# A nanobody against chloroplast ribosomal protein S16

The starting design is a 117-residue nanobody modelled against the chloroplastic 30S ribosomal protein S16 from Pentapetalae, lying across helices and a strand in the target's C-terminal half. Every structure here, and every gain, loss or tie, is a computational estimate and not a measurement.

Target: MVKLRLKRCGRKQRAVYRIVAIDVRSRREGRDLCKVGFYDPLKNQTYLNVPAILYFLEKGAQPTETVYDILKRAEFFKEFRLNQTKLN

Starting nanobody: QVQLQESGGGLVQPGGSLRLSCAASGSISSILEDGWYRQAPGKQRELVAAIMSWGTTDYADSVKGRFTISRDNAKNTVYLQMNSLKPEDTAVYYCTALSLRTRLQYWGQGTQVTVSS

Predicted starting complex, target first:
Amino acid sequence: MVKLRLKRCGRKQRAVYRIVAIDVRSRREGRDLCKVGFYDPLKNQTYLNVPAILYFLEKGAQPTETVYDILKRAEFFKEFRLNQTKLN
Amino acid sequence: QVQLQESGGGLVQPGGSLRLSCAASGSISSILEDGWYRQAPGKQRELVAAIMSWGTTDYADSVKGRFTISRDNAKNTVYLQMNSLKPEDTAVYYCTALSLRTRLQYWGQGTQVTVSS
Repeated sequence: MVKLRLKRCGRKQRAVYRIVAIDVRSRREGRDLCKVGFYDPLKNQTYLNVPAILYFLEKGAQPTETVYDILKRAEFFKEFRLNQTKLN
Repeated sequence: QVQLQESGGGLVQPGGSLRLSCAASGSISSILEDGWYRQAPGKQRELVAAIMSWGTTDYADSVKGRFTISRDNAKNTVYLQMNSLKPEDTAVYYCTALSLRTRLQYWGQGTQVTVSS
């Protein structure tokens, strides 16, 4: 099973986070498949590799709750909601 | 192409309960998010509840603790259990499905919920 999760990096007291696709079935250590973004909580900065995130979601990757919140705040789902069907 | 059909709306007294259902058919294998929106007269549509394909749920603040979204994957049906209903919950409720493959959000035709004595 692949998850999209945060991986802490940076200095002590100045943490930043990579958003990574990781295969959690390869034991407890897991194995990073791909960096798909980063998040700096102090600067409130988010970078998303949108094509990579879409690729992993299509393959069934599951974001953690924290990654999902980041995607929502970055308006990752906005284009989906702009393309709507009408029943008339 | 995804077709959505709501049911379960109606008239209910304040404090009552209703359960809305949304049956999905068509090309449903790539649905990323199922949701419920509502629109009261003269107001914009608002998200009420959402459930992601991996199980995470979201709720509007105004309905937290009173409404519960759930999904039965075997029946391709999404439910909205609405408890402790208030007059301000009166609206047309729409189910939605957000397809990853088509990049479209599909909408049902809506079902009226009226909370009034």

Numbering runs sequentially along each chain, with no antibody scheme. CDR2 covers a patch around target Tyr68 and Phe77, and CDR3 runs past target Phe80 to pair backbones with the stretch around target Thr85. Nanobody Glu33 and Asp58 form salt bridges with target Arg81 and Lys72, respectively. All mutations are in the nanobody, and each mutant is built on the running best and compared with it.

## Around target Phe80 and Arg81

The first mutant is Glu33Gln+Leu98Glu. Glu33 pairs with target Arg81, and Leu98 rests on target Phe80. Predicted affinity is essentially unchanged, so the starting design stays. Gln33 has no steady partner, while Glu98 still lies on Phe80. The salt bridge may be dispensable, or the two changes may offset each other.

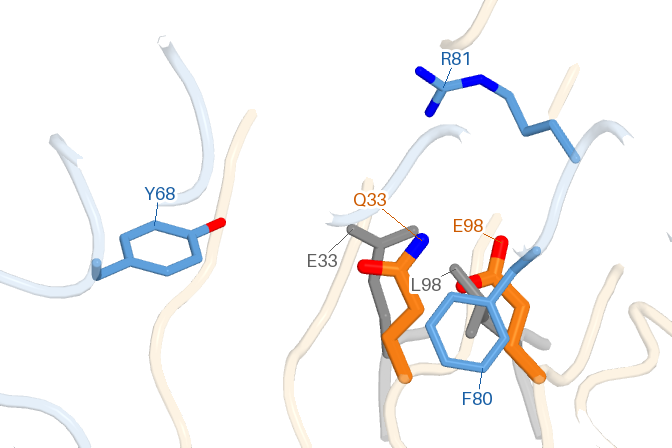
Glu33Gln+Leu98Glu near target Tyr68, Phe80 and Arg81, with old side chains gray, new ones orange and target residues blue. Here and below, any dashes link polar atoms that lie close in one sampled model; the discussion ignores those that don't recur across predictions.

Trp54Arg+Arg103Trp changes two loops. Trp54 sits against target Leu57, Gln62, Pro63 and Tyr68, and Arg103 against target Phe80. By the model, this mutant is far less likely to bind, and it has no reliable pose. Putting a charge into a largely nonpolar patch is a plausible cause, but either mutation could be responsible.

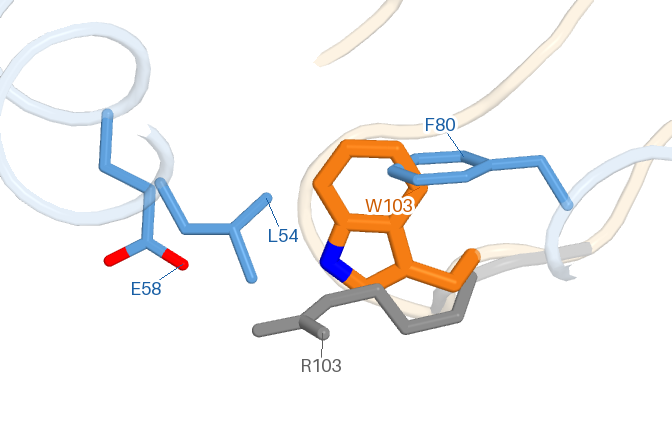
Arg103Trp laid onto the earlier design's pose, with target Leu54, Glu58 and Phe80.

Arg103Met alters only the residue lying on target Phe80. It is expected to reduce affinity, and the model cannot place the mutant confidently. Methionine keeps a long, flexible chain, so arginine's charged tip, which can interact with aromatic rings, probably matters.

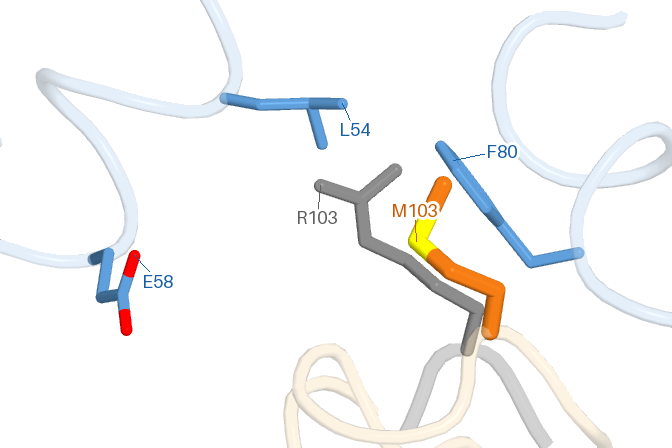
Arg103Met beside target Leu54, Glu58 and Phe80.

## The helical face

In Met52Tyr+Leu100Phe, the old methionine touches target Tyr68 and Phe77, and the old leucine touches target Leu57, Glu58 and Phe80. The pair is expected to enhance affinity and becomes the running best. Tyr52 keeps the same aromatic neighbours, while Phe100 lies against target Leu54, Leu57 and Glu58. Broad rings may cover this hydrophobic surface more fully, though the credit cannot be divided between them.

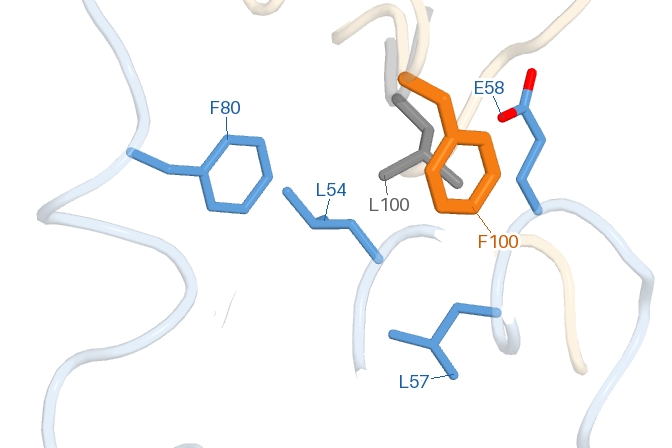
Leu100Phe among target Leu54, Leu57, Glu58 and Phe80.

Tyr52Lys replaces the ring now resting on target Tyr68 and Phe77. The model rates it much less likely to bind and finds no dependable pose. A flexible, charged chain is presumably a poor substitute against those aromatics.

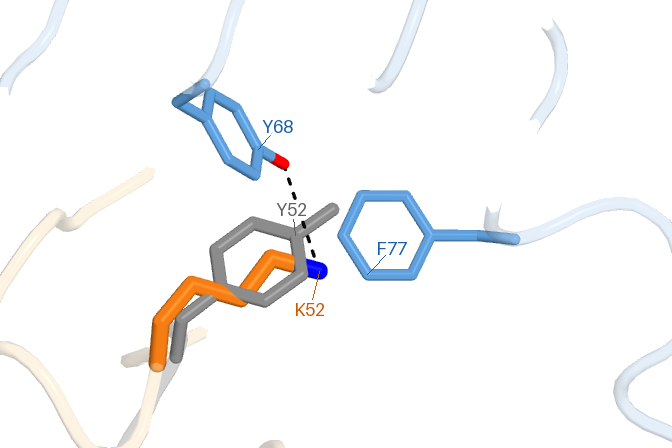
Tyr52Lys next to target Tyr68 and Phe77.

Ser30Asn changes a CDR1 residue that hydrogen-bonds to target Glu58. Expected affinity stays about level, and Ser30 is retained. Asparagine keeps the bond and adds some contact with Glu58, so either small polar residue seems adequate.

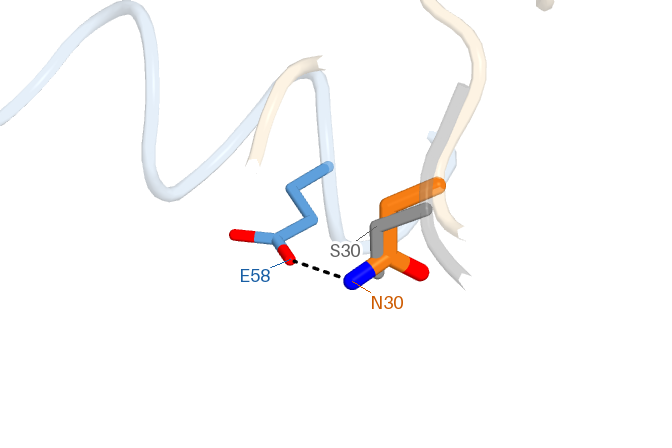
Ser30Asn beside target Glu58.

## CDR3 along target Phe80 to Thr85

Next is Leu98Asp+Gln105Asp. Leu98 currently contacts target Phe80 and Arg81, while Gln105 only grazes target Arg81, Asn83, Gln84 and Thr85. A large reduction in affinity is expected, and no convincing pose emerges. Short carboxylates may be costly to shield from water here, even near an arginine. Position 98 accepted glutamate in the first mutant, so charge there is not the whole explanation.

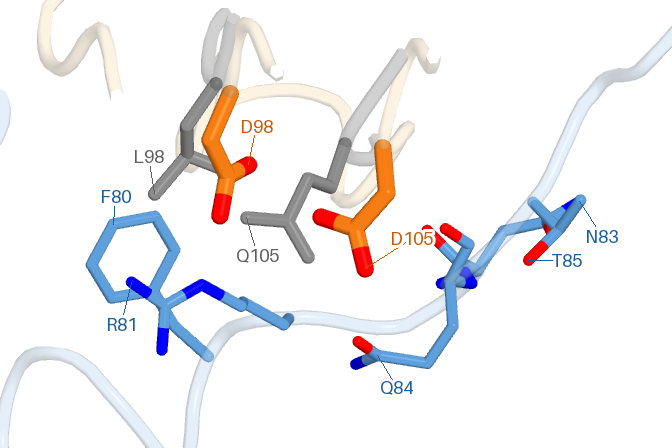
Leu98Asp+Gln105Asp laid onto the earlier design's pose, with target Phe80, Arg81, Asn83, Gln84 and Thr85.

Gln105Tyr puts a ring at that same lightly engaged position. By the model it is about as likely to bind as the running best, which stays. Tyr105 contacts target Phe80 and Arg81, and both it and nanobody Tyr37 hydrogen-bond to Arg81, while nanobody Leu32 leaves Phe80. Added contacts do not necessarily bring a predicted gain.

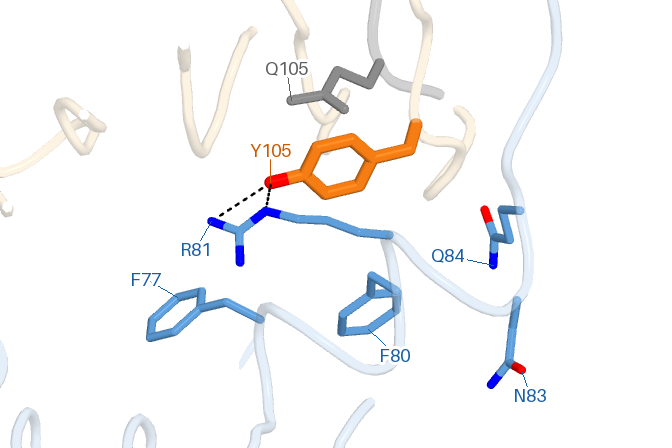
Gln105Tyr with target Phe77, Phe80, Arg81, Asn83 and Gln84.

## CDR2 near target Pro63 and Lys72

Trp54Asn swaps the indole that spans target Leu57, Gln62, Pro63, Tyr68 and Phe77. This is expected to reduce affinity sharply, and the pose becomes uncertain. A small polar amide probably cannot cover so wide a patch.

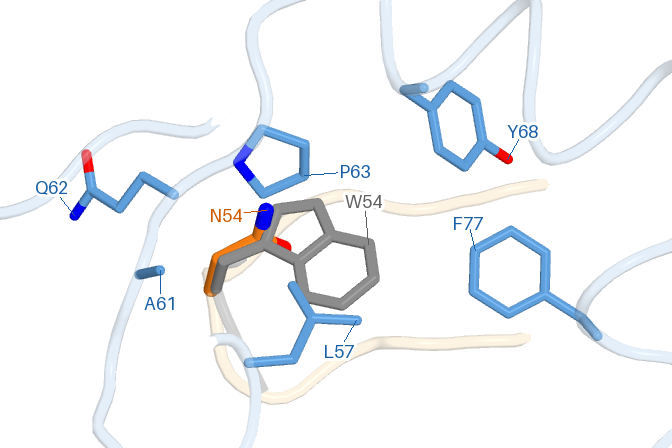
Trp54Asn laid onto the earlier design's pose, with target Leu57, Ala61, Gln62, Pro63, Tyr68 and Phe77.

Asp58Gly removes the side chain that forms a salt bridge with target Lys72. The mutant is less likely to bind, by the model. Gly58 has no steady contact; elsewhere, nanobody Leu32 reaches target Phe77 and nanobody Arg103 leaves target Leu54. The lost charge pair is the simplest explanation, though glycine may also loosen the backbone.

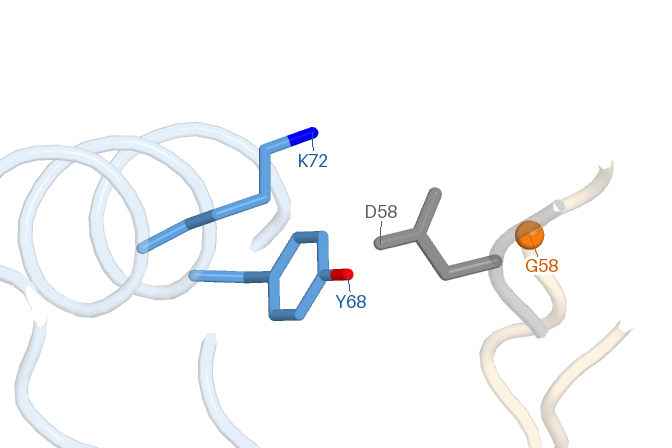
Asp58Gly near target Tyr68 and Lys72.

## The edges of the interface

Tyr106Trp enlarges a CDR3 residue that has no steady target contact in the running best. The model makes it more likely to bind, and it is carried forward. Trp106 rests on target Leu87, suggesting that the larger ring reaches hydrophobic surface the tyrosine misses. Shifts elsewhere may contribute: nanobody Phe100 trades target Leu57 and Glu58 for Phe77 and Phe80, and nanobody Leu32 moves from Phe80 to Glu58.

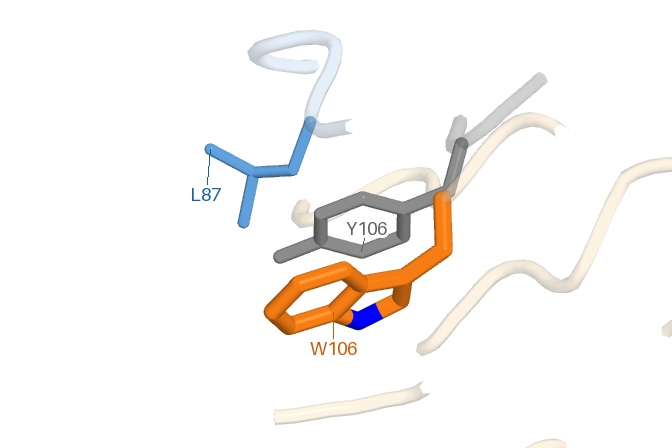
Tyr106Trp beside target Leu87.

In Thr57Val+Arg101Glu, the threonine only brushes target Tyr68, whereas the arginine holds target Glu58 through a salt bridge and a backbone hydrogen bond. Affinity is expected to fall, so neither mutation is kept. Both new residues lack steady contacts, and nanobody Tyr52 loses a hydrogen bond it has been making to target Arg81. Placing an acid near Glu58 is the likelier culprit, but it is not tested alone.

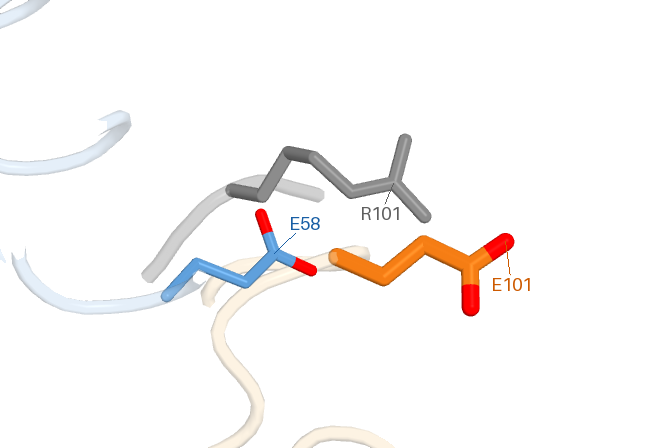
Arg101Glu near target Glu58.

## CDR2 around target Tyr68

Thr56Ser trims a methyl group from a residue lying on target Tyr68. It is expected to enhance affinity and joins the running best. Ser56 keeps the contact, and the backbone of neighbouring Thr57 gains a hydrogen bond to Tyr68, although nanobody Arg103 leaves target Gln84. The smaller side chain may let the loop settle more snugly.

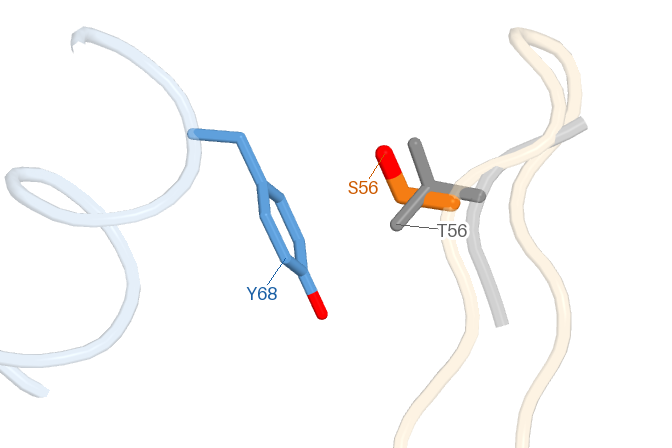
Thr56Ser against target Tyr68.

Tyr52Trp enlarges the ring that contacts target Tyr68 and Phe77 and hydrogen-bonds to target Arg81. By the model, binding becomes far less likely. Trp52 keeps both aromatic contacts but bonds to Tyr68 instead of Arg81, which picks up a salt bridge with nanobody Asp58. Nanobody Leu98 leaves Arg81 and Phe100 leaves target Phe76, so the extra bulk may disturb the wider fit.

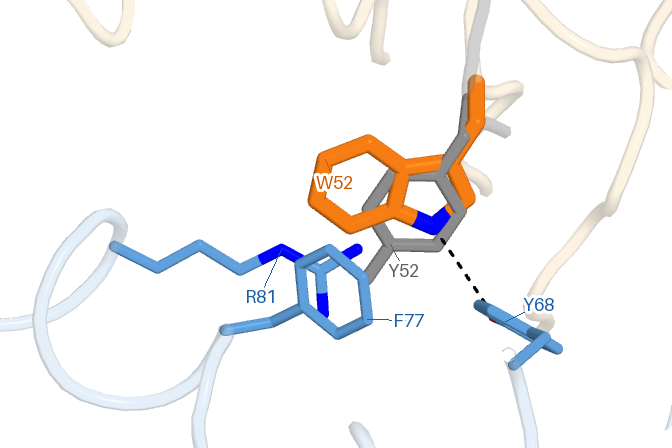
Tyr52Trp with target Tyr68, Phe77 and Arg81.

Tyr52Phe+Leu98Val removes the hydroxyl bonded to target Arg81 and shortens the leucine resting on that same arginine. The expected result is a steep drop in affinity. Phe52 still touches target Tyr68 and Phe77, Val98 contacts target Phe80 instead, and nanobody Arg101 loses its salt bridge to target Glu58. New salt bridges from nanobody Asp58 to Arg81 and from Arg103 to target Glu79 apparently do not compensate. The hydroxyl may matter, but the valine prevents a clean conclusion.

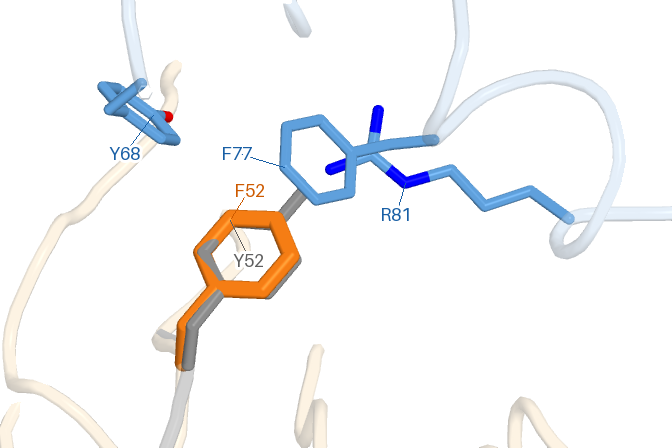
Tyr52Phe with target Tyr68, Phe77 and Arg81.

Trp54Ile offers an aliphatic side chain to the patch of target Leu57, Gln62, Pro63, Tyr68 and Phe77. It is much less likely to bind, by the model, and has no well-defined pose. Taken with Trp54Asn, this suggests that the site needs the indole's size and flat shape as well as its hydrophobicity.

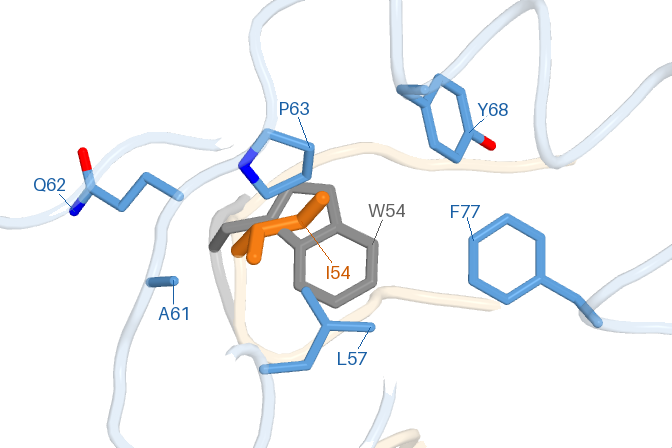
Trp54Ile laid onto the earlier design's pose, with target Leu57, Ala61, Gln62, Pro63, Tyr68 and Phe77.

Tyr52Glu substitutes an acid for the ring that links target Tyr68, Phe77 and Arg81. Affinity is expected to decline greatly. Yet Glu52 touches both aromatics, hydrogen-bonds to Tyr68 and forms a salt bridge with Arg81. Nanobody Thr57 loses its backbone bond to Tyr68, and Phe100 leaves target Phe76. Burying a carboxylate among rings may cost more than the salt bridge returns.

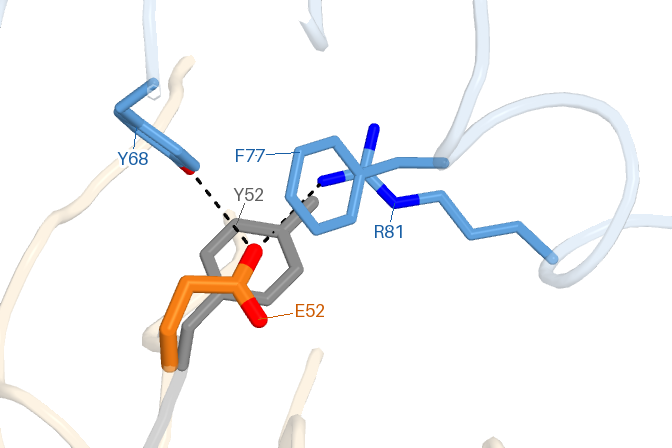
Tyr52Glu with target Tyr68, Phe77 and Arg81.

Tyr52Leu places a purely nonpolar side chain where the tyrosine meets those same target residues. The model finds it far less likely to bind. Leu52 keeps Tyr68 and Phe77 but cannot hydrogen-bond to Arg81, and nanobody Arg103 and Leu104 lose their hold on target Thr85. The series suggests that tyrosine's shape and hydroxyl work together.

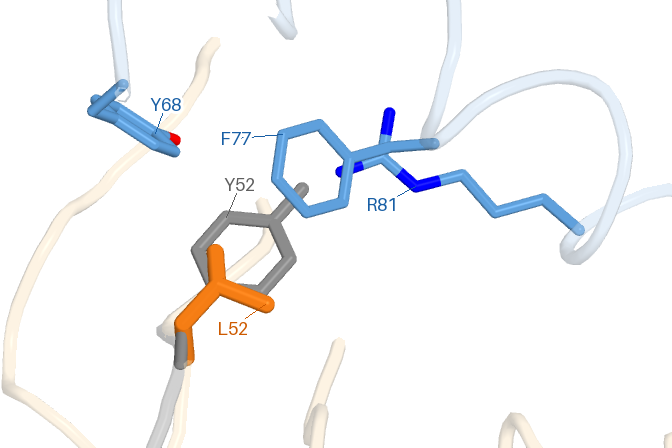
Tyr52Leu with target Tyr68, Phe77 and Arg81.

Asp58Gly is now made in the current running best, where the aspartate still pairs with target Lys72. This time it is expected to reduce affinity severely. Gly58 merely grazes target Tyr68, nanobody Phe100 leaves target Phe76, and Arg103 and Leu104 again lose target Thr85. The salt bridge may help position the entire nanobody.

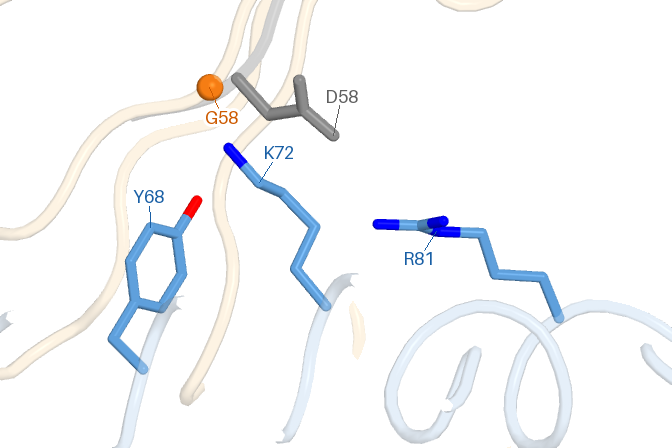
Asp58Gly with target Tyr68, Lys72 and Arg81.

## What this target wants from a binder

The best design overall is Met52Tyr+Thr56Ser+Leu100Phe+Tyr106Trp. By the model it is far more likely to bind than the starting design, although the predicted interface is only moderately confident.

Its sequence: QVQLQESGGGLVQPGGSLRLSCAASGSISSILEDGWYRQAPGKQRELVAAIYSWGSTDYADSVKGRFTISRDNAKNTVYLQMNSLKPEDTAVYYCTALSFRTRLQWWGQGTQVTVSS

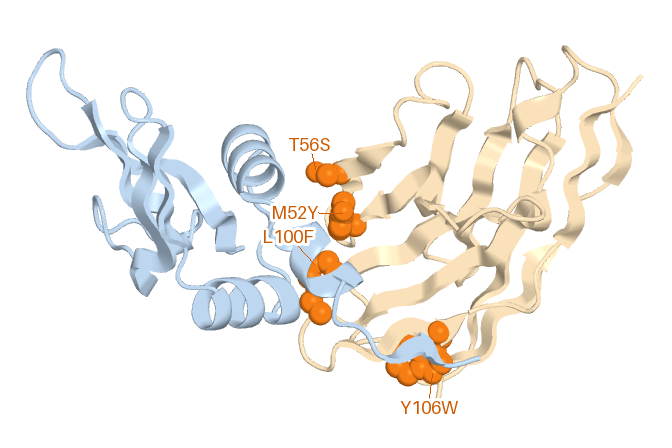
The whole final complex, with the target pale blue, the nanobody pale orange and side chains that differ from the start as orange spheres.

The predictions favor an aromatic core. Nanobody Trp54 covers target Leu57, Gln62, Pro63, Tyr68 and Phe77, and Tyr52 rests on Tyr68 and Phe77 while hydrogen-bonding to Arg81. Phe100 sits against target Leu54, Phe76, Phe77 and Phe80, though its contribution is never isolated.

Around that core, they favor a small serine at nanobody position 56 beside target Tyr68, aspartate at 58 for target Lys72, arginine at 103 on target Phe80, and probably arginine at 101 for target Glu58. CDR3 and the adjoining framework pair backbones with target Thr85 and Leu87, where tryptophan at 106 adds hydrophobic contact.

Nanobody positions 30 and 105 show some tolerance. The predictions argue against replacing Tyr52 or Trp54, even with another hydrophobic residue, against removing the Asp58 side chain or the Arg103 charge, and against placing aspartates at both 98 and 105.